# An antibody Fv against a polymerase nucleotidyl transferase domain

A leucine on a target loop stands out at this site, with both antibody chains gathered around it. The target is a polymerase nucleotidyl transferase domain-containing protein from the Terrabacteria group. All structures and binding effects here are computed predictions, with no experimental measurements behind them.

Target sequence: MLAVAEIADGVKEVAADYPVERIELFGSYAQNRATDNSDVDLLVEFTSLAVSLLTLSSLRRNLENRLGVSVDLVHLPLPEGSFLDVGETVMLYER

Starting Fv: VH: EVQLLESGGGLVQPGGSLRLTCATSGFTFDDYLMSWVRQAPGKGLEWVSSYREINGLKYYADSVKGRFTISRDNSKSTLSLHMNSLRAEDSALYFCAKLEISDDDGAGLGSWGQGTLVTVSS VL: DIQMTQSPSTLSASVGDRVTITCRASQSIYKLLAWYQQKPGKAPKLLIYTASNLQSGVPSRFSGSGSGTEFTLTISSLQPDDFATYYCQHDKRRSMTFGQGTKVEIK

Folding the sequences together gives this model.
Amino acid sequence: MLAVAEIADGVKEVAADYPVERIELFGSYAQNRATDNSDVDLLVEFTSLAVSLLTLSSLRRNLENRLGVSVDLVHLPLPEGSFLDVGETVMLYER
Amino acid sequence: EVQLLESGGGLVQPGGSLRLTCATSGFTFDDYLMSWVRQAPGKGLEWVSSYREINGLKYYADSVKGRFTISRDNSKSTLSLHMNSLRAEDSALYFCAKLEISDDDGAGLGSWGQGTLVTVSS
Amino acid sequence: DIQMTQSPSTLSASVGDRVTITCRASQSIYKLLAWYQQKPGKAPKLLIYTASNLQSGVPSRFSGSGSGTEFTLTISSLQPDDFATYYCQHDKRRSMTFGQGTKVEIK
Repeated sequence: MLAVAEIADGVKEVAADYPVERIELFGSYAQNRATDNSDVDLLVEFTSLAVSLLTLSSLRRNLENRLGVSVDLVHLPLPEGSFLDVGETVMLYER
Repeated sequence: EVQLLESGGGLVQPGGSLRLTCATSGFTFDDYLMSWVRQAPGKGLEWVSSYREINGLKYYADSVKGRFTISRDNSKSTLSLHMNSLRAEDSALYFCAKLEISDDDGAGLGSWGQGTLVTVSS
Repeated sequence: DIQMTQSPSTLSASVGDRVTITCRASQSIYKLLAWYQQKPGKAPKLLIYTASNLQSGVPSRFSGSGSGTEFTLTISSLQPDDFATYYCQHDKRRSMTFGQGTKVEIK
């Protein structure tokens, strides 16, 4: 199980090579309820609404490789009408 | 060969509603971003709305937010723009356009329809 | 929201002239800028993406440069086919705002 500081360090290292505007942590890790089986849940906003499919796939893979755990990426903005309550978030990276 | 054909334009009174449709063909269902762009007579281009297929996200210009809804019907390969609370300033030729995204994240609206005319007049 | 301002609004030029059109963004858009050409009664045509990359099929006399907030479109030697209106557009984050346009007219 990762500490939030370890997640932040890994995210900052990977995100610097991608067209990412910001990344926030949410879910069990952000709420200090994570277990050894928990995914790292990330909100991501890209610099453009038009980021390529190759870039999207590469980002998730490199984050998982760097962190050694499954990563769920939720793309910002949240869809209109979504009831997903992400709760309190932790800013991990901002361009 | 990408083909885009808009329809559904017409004359409508202020406060009315109209549904525009863009029939699409000639590209694969991998990932794409579709846009509506309008042009009032003798005026410049104005971006209206975009829909990103891979994540289903919808984007709107501030001038239409809350009044217009973009949607996609994958079974019919169509993009729609449902316009409510129409105003005189919404009168324009409405283009459907497809964003070309290069592998290095370069992007531009590379394919365009011929447009469908919307006139909002009392 | 990000505002895009083109200058000049109208430009008169002769065949063979070097033409430069400027686009300014109200905040940094990195290199997320495209240029379009539009002739009366026609749909716009993509010329340049990512500030400086020439779209396939566009003549090499067109070029783009810039980053951040200031961008230029240059036509190195204006041809009769180039009399048109030109638009810049950003695609930063959540919107795709156009500039107001620059009309290039024959002198």

Binder residues are marked VH or VL, and unmarked residues belong to the target. Numbering is sequential along each chain rather than following an antibody scheme.

The leucine is Leu49, initially flanked by VH Leu33, VH Tyr59 and VL Met96. VL also meets the preceding Thr47 and Ser48 and the acidic Glu21 and Glu45, while CDR-H3 follows the stretch from Ala50 to Thr55. Each round is compared with the best design so far.

## Round 1: VL Tyr30→Val

VL Tyr30→Val seems to hurt predicted binding badly. The CDR-L1 tyrosine hydrogen-bonds to Glu21 and lies against Thr47 and Arg95. Valine lacks both its reach and its hydroxyl, a plausible cause, but the variant cannot be placed reliably on the target, so its contacts are unknown. Tyrosine stays.

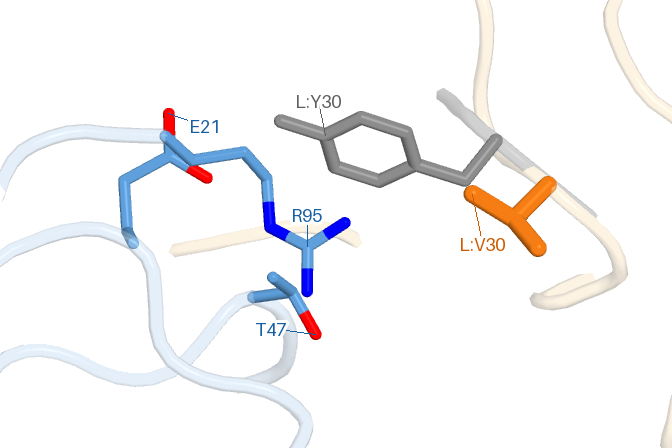
VL Tyr30→Val beside Glu21, Thr47 and Arg95, with the old side chain gray, the new one orange and target residues blue. Here and below, any dashes link polar atoms that lie close in one sampled model; the discussion ignores those that don't recur across predictions.

## Round 2: VL Asp91→Asn

With VL Asp91→Asn, predicted affinity improves over the best design so far. Both residues hydrogen-bond to Ser48 from CDR-L3, through backbone and side chain, so the contacts do not explain the gain. A neutral amide may be easier to bury than a carboxylate. The substitution is carried forward.

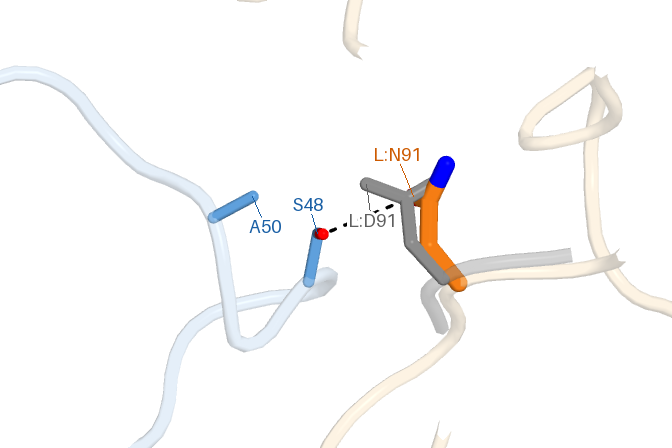
VL Asp91→Asn with target Ser48 and Ala50.

## Round 3: VH Ile54→Val

Given VH Ile54→Val, binding is expected to be essentially unaltered. The CDR-H2 isoleucine rests on Leu53 and Leu56. The shorter valine reaches only Leu53, which VH Asp31 now also touches, so the Leu56 contact appears dispensable. Isoleucine is retained.

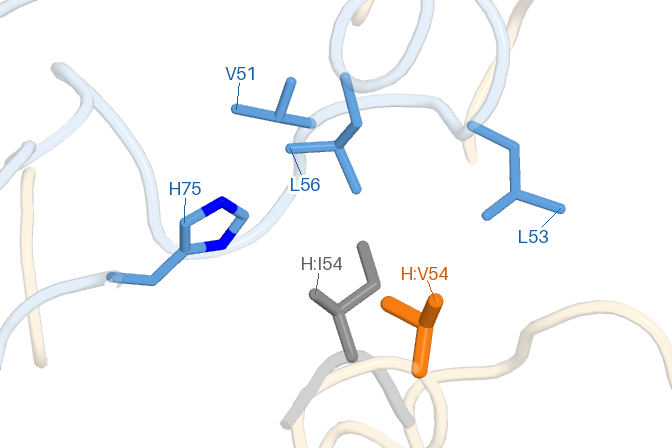
VH Ile54→Val among target Val51, Leu53, Leu56 and His75.

## Round 4: VL Arg94→Asp

VL Arg94→Asp leaves the modelled hold on the target about as tight as before. The arginine forms a salt bridge with Glu45 and leans on Pro77, but also sits near the positive Arg22. Aspartate gives up all of this and only grazes Leu49. Attraction and repulsion may have roughly cancelled for arginine, which stays.

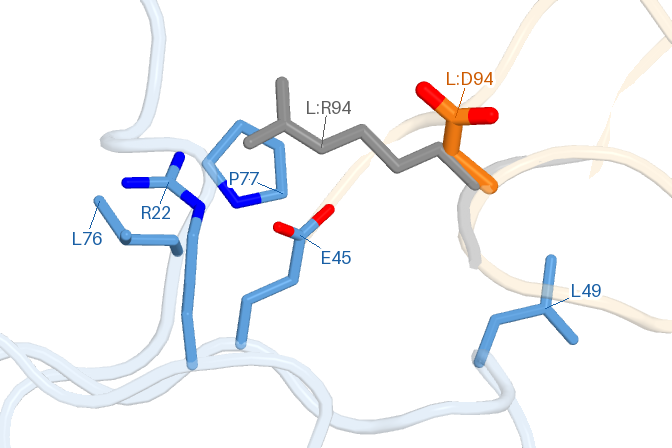
VL Arg94→Asp with target Arg22, Glu45, Leu49, Leu76 and Pro77.

## Round 5: VL Asn91→Ala

The predicted outcome of VL Asn91→Ala is a large loss of binding. Alanine preserves the backbone hydrogen bond to Ser48 but cannot supply the side-chain one. Together with round 2, this suggests that the position needs a polar partner for Ser48, preferably uncharged. Asparagine stays.

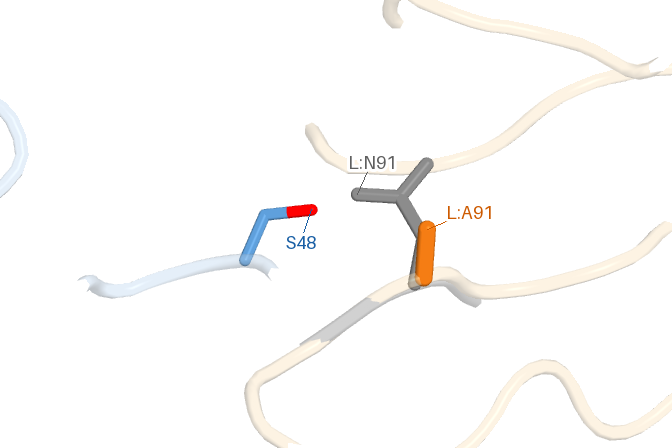
VL Asn91→Ala next to target Ser48.

## Round 6: VL Met96→Ile

Modelling VL Met96→Ile suggests largely unchanged binding. Either hydrophobic side chain sits against Leu49. Elsewhere, VH Asp31 gains Leu53, while VH Ile54 loses Leu56, VH Leu99 loses Ala50 and VH Asn55 loses its hydrogen bond to His75, with little net effect. Methionine is retained.

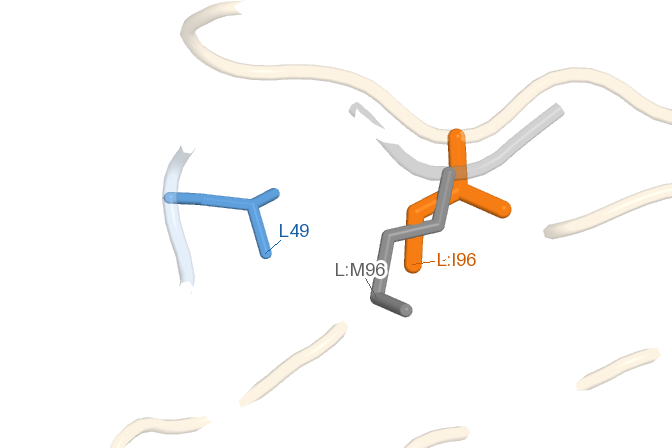
VL Met96→Ile next to target Leu49.

## Round 7: VL Ser95→Asp

VL Ser95→Asp seems to hurt binding in the prediction. Serine only brushes Leu49, and aspartate makes no lasting target contact. Among other shifts, however, VL Asn91 loses its side-chain bond to Ser48 and VL Arg93 stops resting on Glu21. The new charge may act indirectly by unsettling CDR-L3. Serine stays.

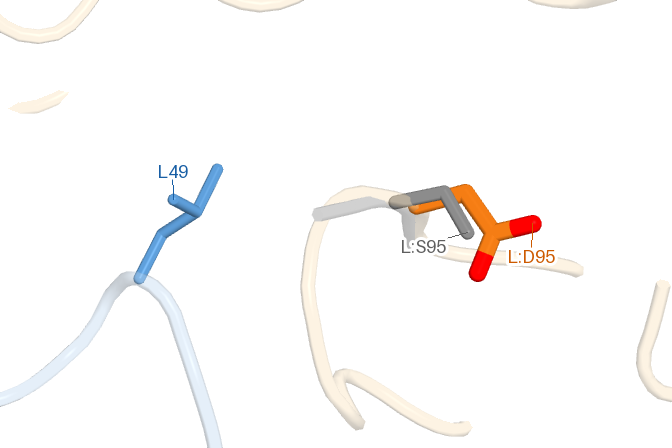
VL Ser95→Asp near target Leu49.

## Round 8: VH Ile101→Val

With VH Ile101→Val, predicted affinity stays level with the best design so far. The CDR-H3 isoleucine covers Ala50, Val51 and Ser52. Valine lets go of Ala50 but keeps the other two, which is apparently enough. The substitution is not adopted.

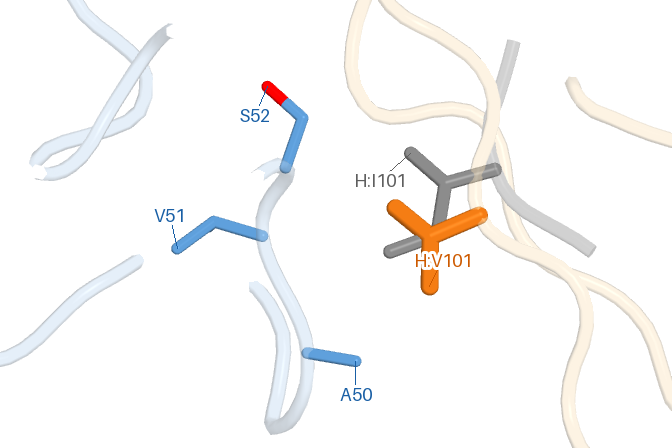
VH Ile101→Val along target Ala50, Val51 and Ser52.

## Round 9: VL Arg93→Tyr

Given VL Arg93→Tyr, binding is expected to diminish. The arginine lies along Glu21 and Glu45, forms a salt bridge with the latter and makes backbone-to-backbone hydrogen bonds with Thr47 and Leu49. Tyrosine preserves those backbone bonds and both touches and hydrogen-bonds to Glu21, but loses Glu45. That salt bridge probably outweighs arginine's unfavorable closeness to Arg22. Arginine stays.

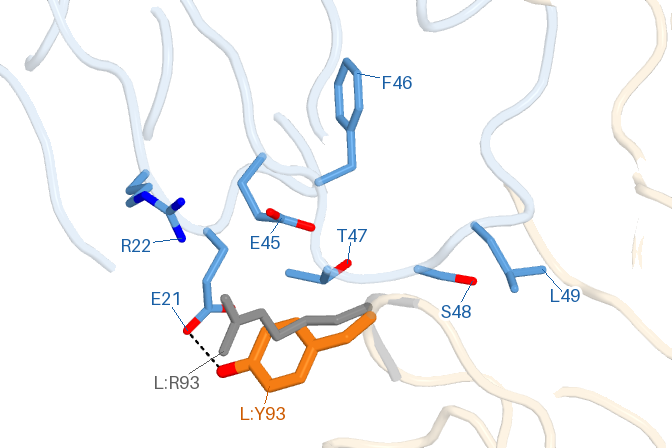
VL Arg93→Tyr with target Glu21, Arg22 and the stretch from Glu45 to Leu49.

## Round 10: VH Tyr59→Phe

VH Tyr59→Phe tightens the modelled hold on the target. Both rings sit against Leu49 and Pro77 from CDR-H2, so no new contact accounts for the gain. The tyrosine hydroxyl has no hydrogen-bond partner on the target, and removing it may suit this nonpolar patch. The substitution joins VL Asn91 in the best design so far.

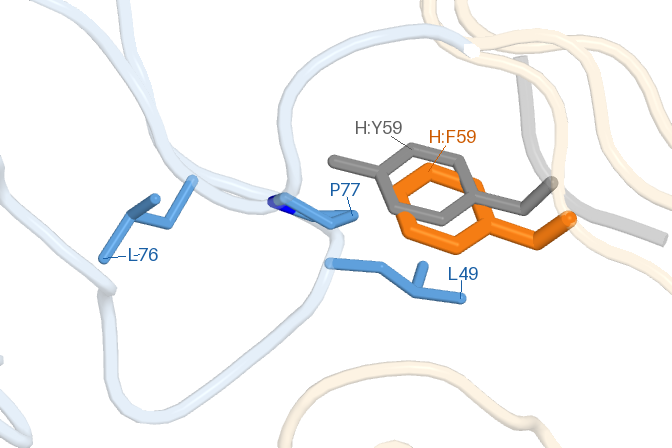
VH Tyr59→Phe with target Leu49, Leu76 and Pro77.

## Round 11: VH Ile54→His

The predicted outcome of VH Ile54→His is a loss of binding. Histidine keeps the Leu53 and Leu56 contacts and adds a hydrogen bond to His75. New backbone bonds appear elsewhere, but VL Asn91 loses its side-chain bond to Ser48, VL Arg93 its backbone bond to Leu49, and VH Asp103 its contact with Leu54. A polar ring may fit beside the leucines less comfortably than isoleucine or valine. Isoleucine stays.

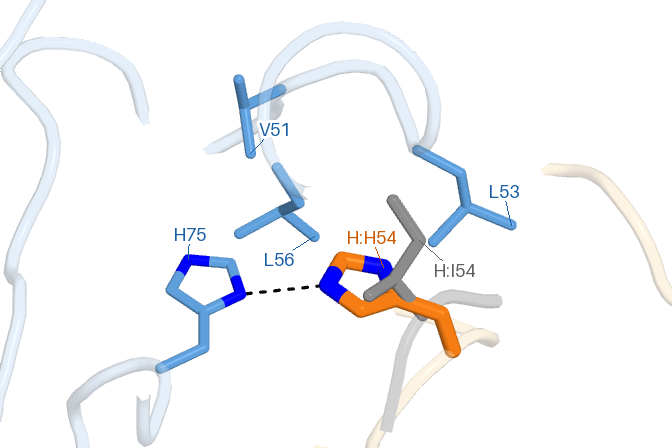
VH Ile54→His among target Val51, Leu53, Leu56 and His75.

## Round 12: VL Met96→Trp

Modelling VL Met96→Trp suggests much poorer binding. Methionine sits firmly against Leu49, whereas tryptophan only skims Ser48 and Leu49. The surroundings rearrange: VH Leu33 leaves Leu49, VH Phe59 leaves Pro77 and VH Leu57 moves from Pro79 to Leu49, and new polar contacts do not compensate. Since isoleucine is tolerated, the indole is probably too bulky. Methionine stays.

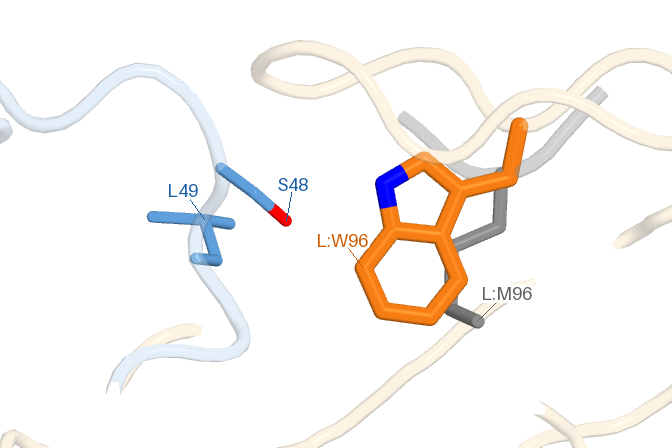
VL Met96→Trp beside target Ser48 and Leu49.

## Round 13: VL Arg93→Thr

VL Arg93→Thr seems to hurt predicted binding severely. Threonine makes only glancing contact with Thr47 and Ser48, losing the Glu45 salt bridge, the Glu21 contact and both backbone bonds. Tyrosine keeps those bonds and costs less, suggesting that a short, branched residue fails to hold this loop in register with the target. Arginine stays.

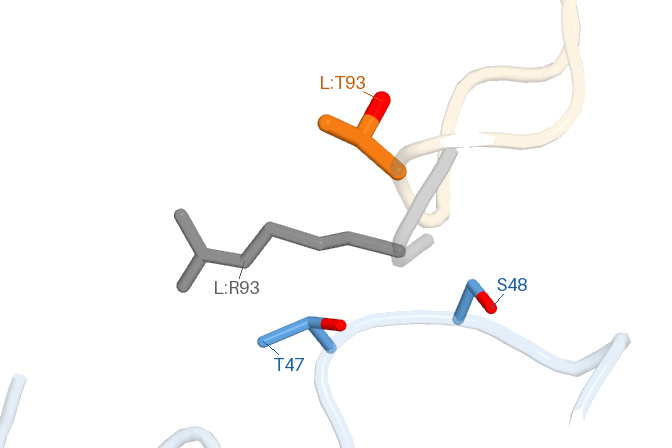
VL Arg93→Thr near target Thr47 and Ser48, with the old binder laid onto the new pose.

## Round 14: VH Asp105→Ile

With VH Asp105→Ile, predicted affinity declines from the best design so far. The CDR-H3 aspartate touches Val51 and Thr55 and hydrogen-bonds to the Ser52 backbone and the Ser52 and Thr55 side chains. Isoleucine cannot accept these bonds and hardly reaches Ala50, which likely explains the decline. VH Gly106 gains a backbone bond to Ala50, but VH Ile101 and VH Arg52 lose contacts. Aspartate stays.

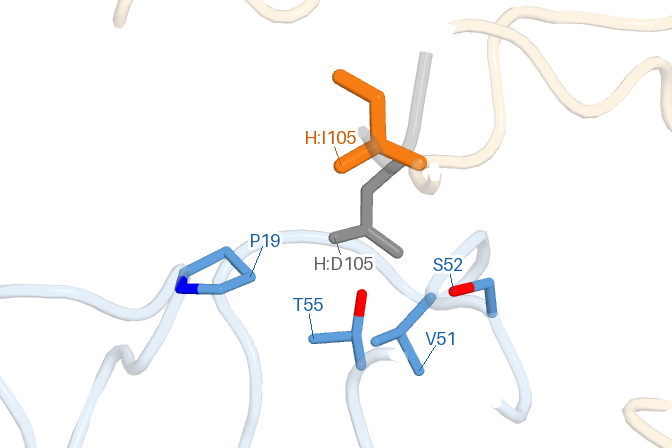
VH Asp105→Ile with target Pro19, Val51, Ser52 and Thr55.

## Round 15: VH Leu57→Ala

Given VH Leu57→Ala, binding is expected to improve. The CDR-H2 leucine rests on Pro79, while alanine only brushes Pro77 and Pro79. VH Leu33 loses Leu49, but VH Arg52 gains hydrogen bonds to the Leu76 and Pro77 backbone, and VH Asn55 gains one to the His75 backbone. The smaller side chain may let these neighbors settle against the target. The substitution is carried forward.

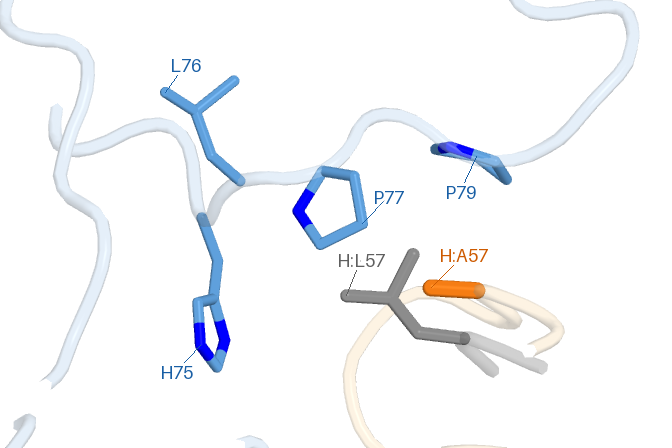
VH Leu57→Ala with target His75, Leu76, Pro77 and Pro79.

## Round 16: VH Ile101→Leu

VH Ile101→Leu makes the modelled hold neither appreciably tighter nor looser. Leucine covers Ala50, Val51 and Ser52 just as isoleucine does. Elsewhere, VH Ile54 and VH Leu99 gain contacts while VH Asp103 and VH Asp105 each lose one. The position appears to accept several aliphatic shapes, and isoleucine is retained.

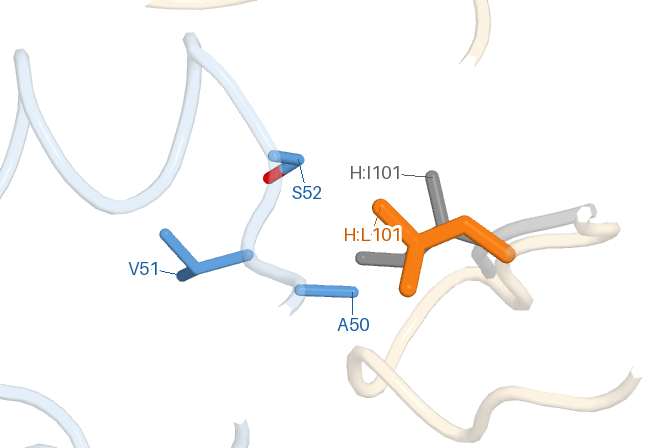
VH Ile101→Leu along target Ala50, Val51 and Ser52.

## The resulting design

The best design overall comes from round 15 and carries VL Asp91→Asn + VH Tyr59→Phe + VH Leu57→Ala. It is predicted to bind far better than the starting Fv, with a confidently modelled interface.

Final Fv: VH: EVQLLESGGGLVQPGGSLRLTCATSGFTFDDYLMSWVRQAPGKGLEWVSSYREINGAKFYADSVKGRFTISRDNSKSTLSLHMNSLRAEDSALYFCAKLEISDDDGAGLGSWGQGTLVTVSS VL: DIQMTQSPSTLSASVGDRVTITCRASQSIYKLLAWYQQKPGKAPKLLIYTASNLQSGVPSRFSGSGSGTEFTLTISSLQPDDFATYYCQHNKRRSMTFGQGTKVEIK

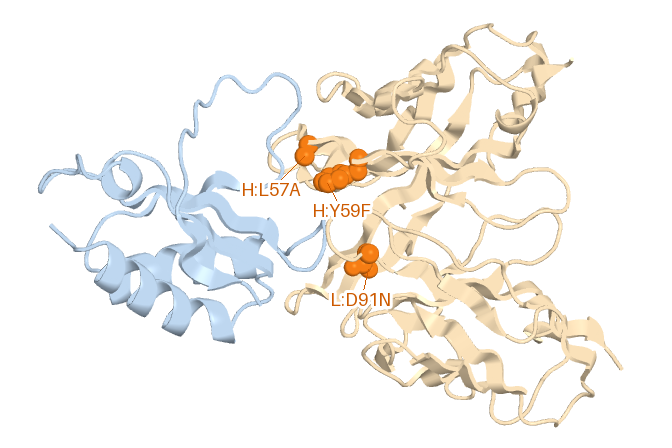
The whole final complex, with the target pale blue, the binder pale orange and side chains that differ from the start as orange spheres.

## What this target wants from a binder

The predictions favor a binder that follows the loop from Thr47 to Ser52 with matched polar groups. On VL, that means tyrosine at 30 for Glu21, neutral asparagine at 91 for Ser48, and arginine at 93 to pair with Glu45 while its backbone binds Thr47 and Leu49. On VH, aspartate at 105 serves Ser52 and Thr55.

Around Leu49, the predictions favor well-fitted hydrophobic residues: phenylalanine at VH 59 and methionine or isoleucine at VL 96. Alanine is preferred to leucine at VH 57, apparently making room for VH Arg52 and VH Asn55 to reach the backbone from His75 to Pro77. VH 54 and VH 101 tolerate the aliphatic alternatives tried, and VL 94 even accepts a charge reversal.

The changes predicted to weaken binding, and so to be avoided, are small side chains at VL 30, 91 or 93, tyrosine at VL 93, aspartate at VL 95, tryptophan at VL 96, histidine at VH 54 and a nonpolar replacement at VH 105.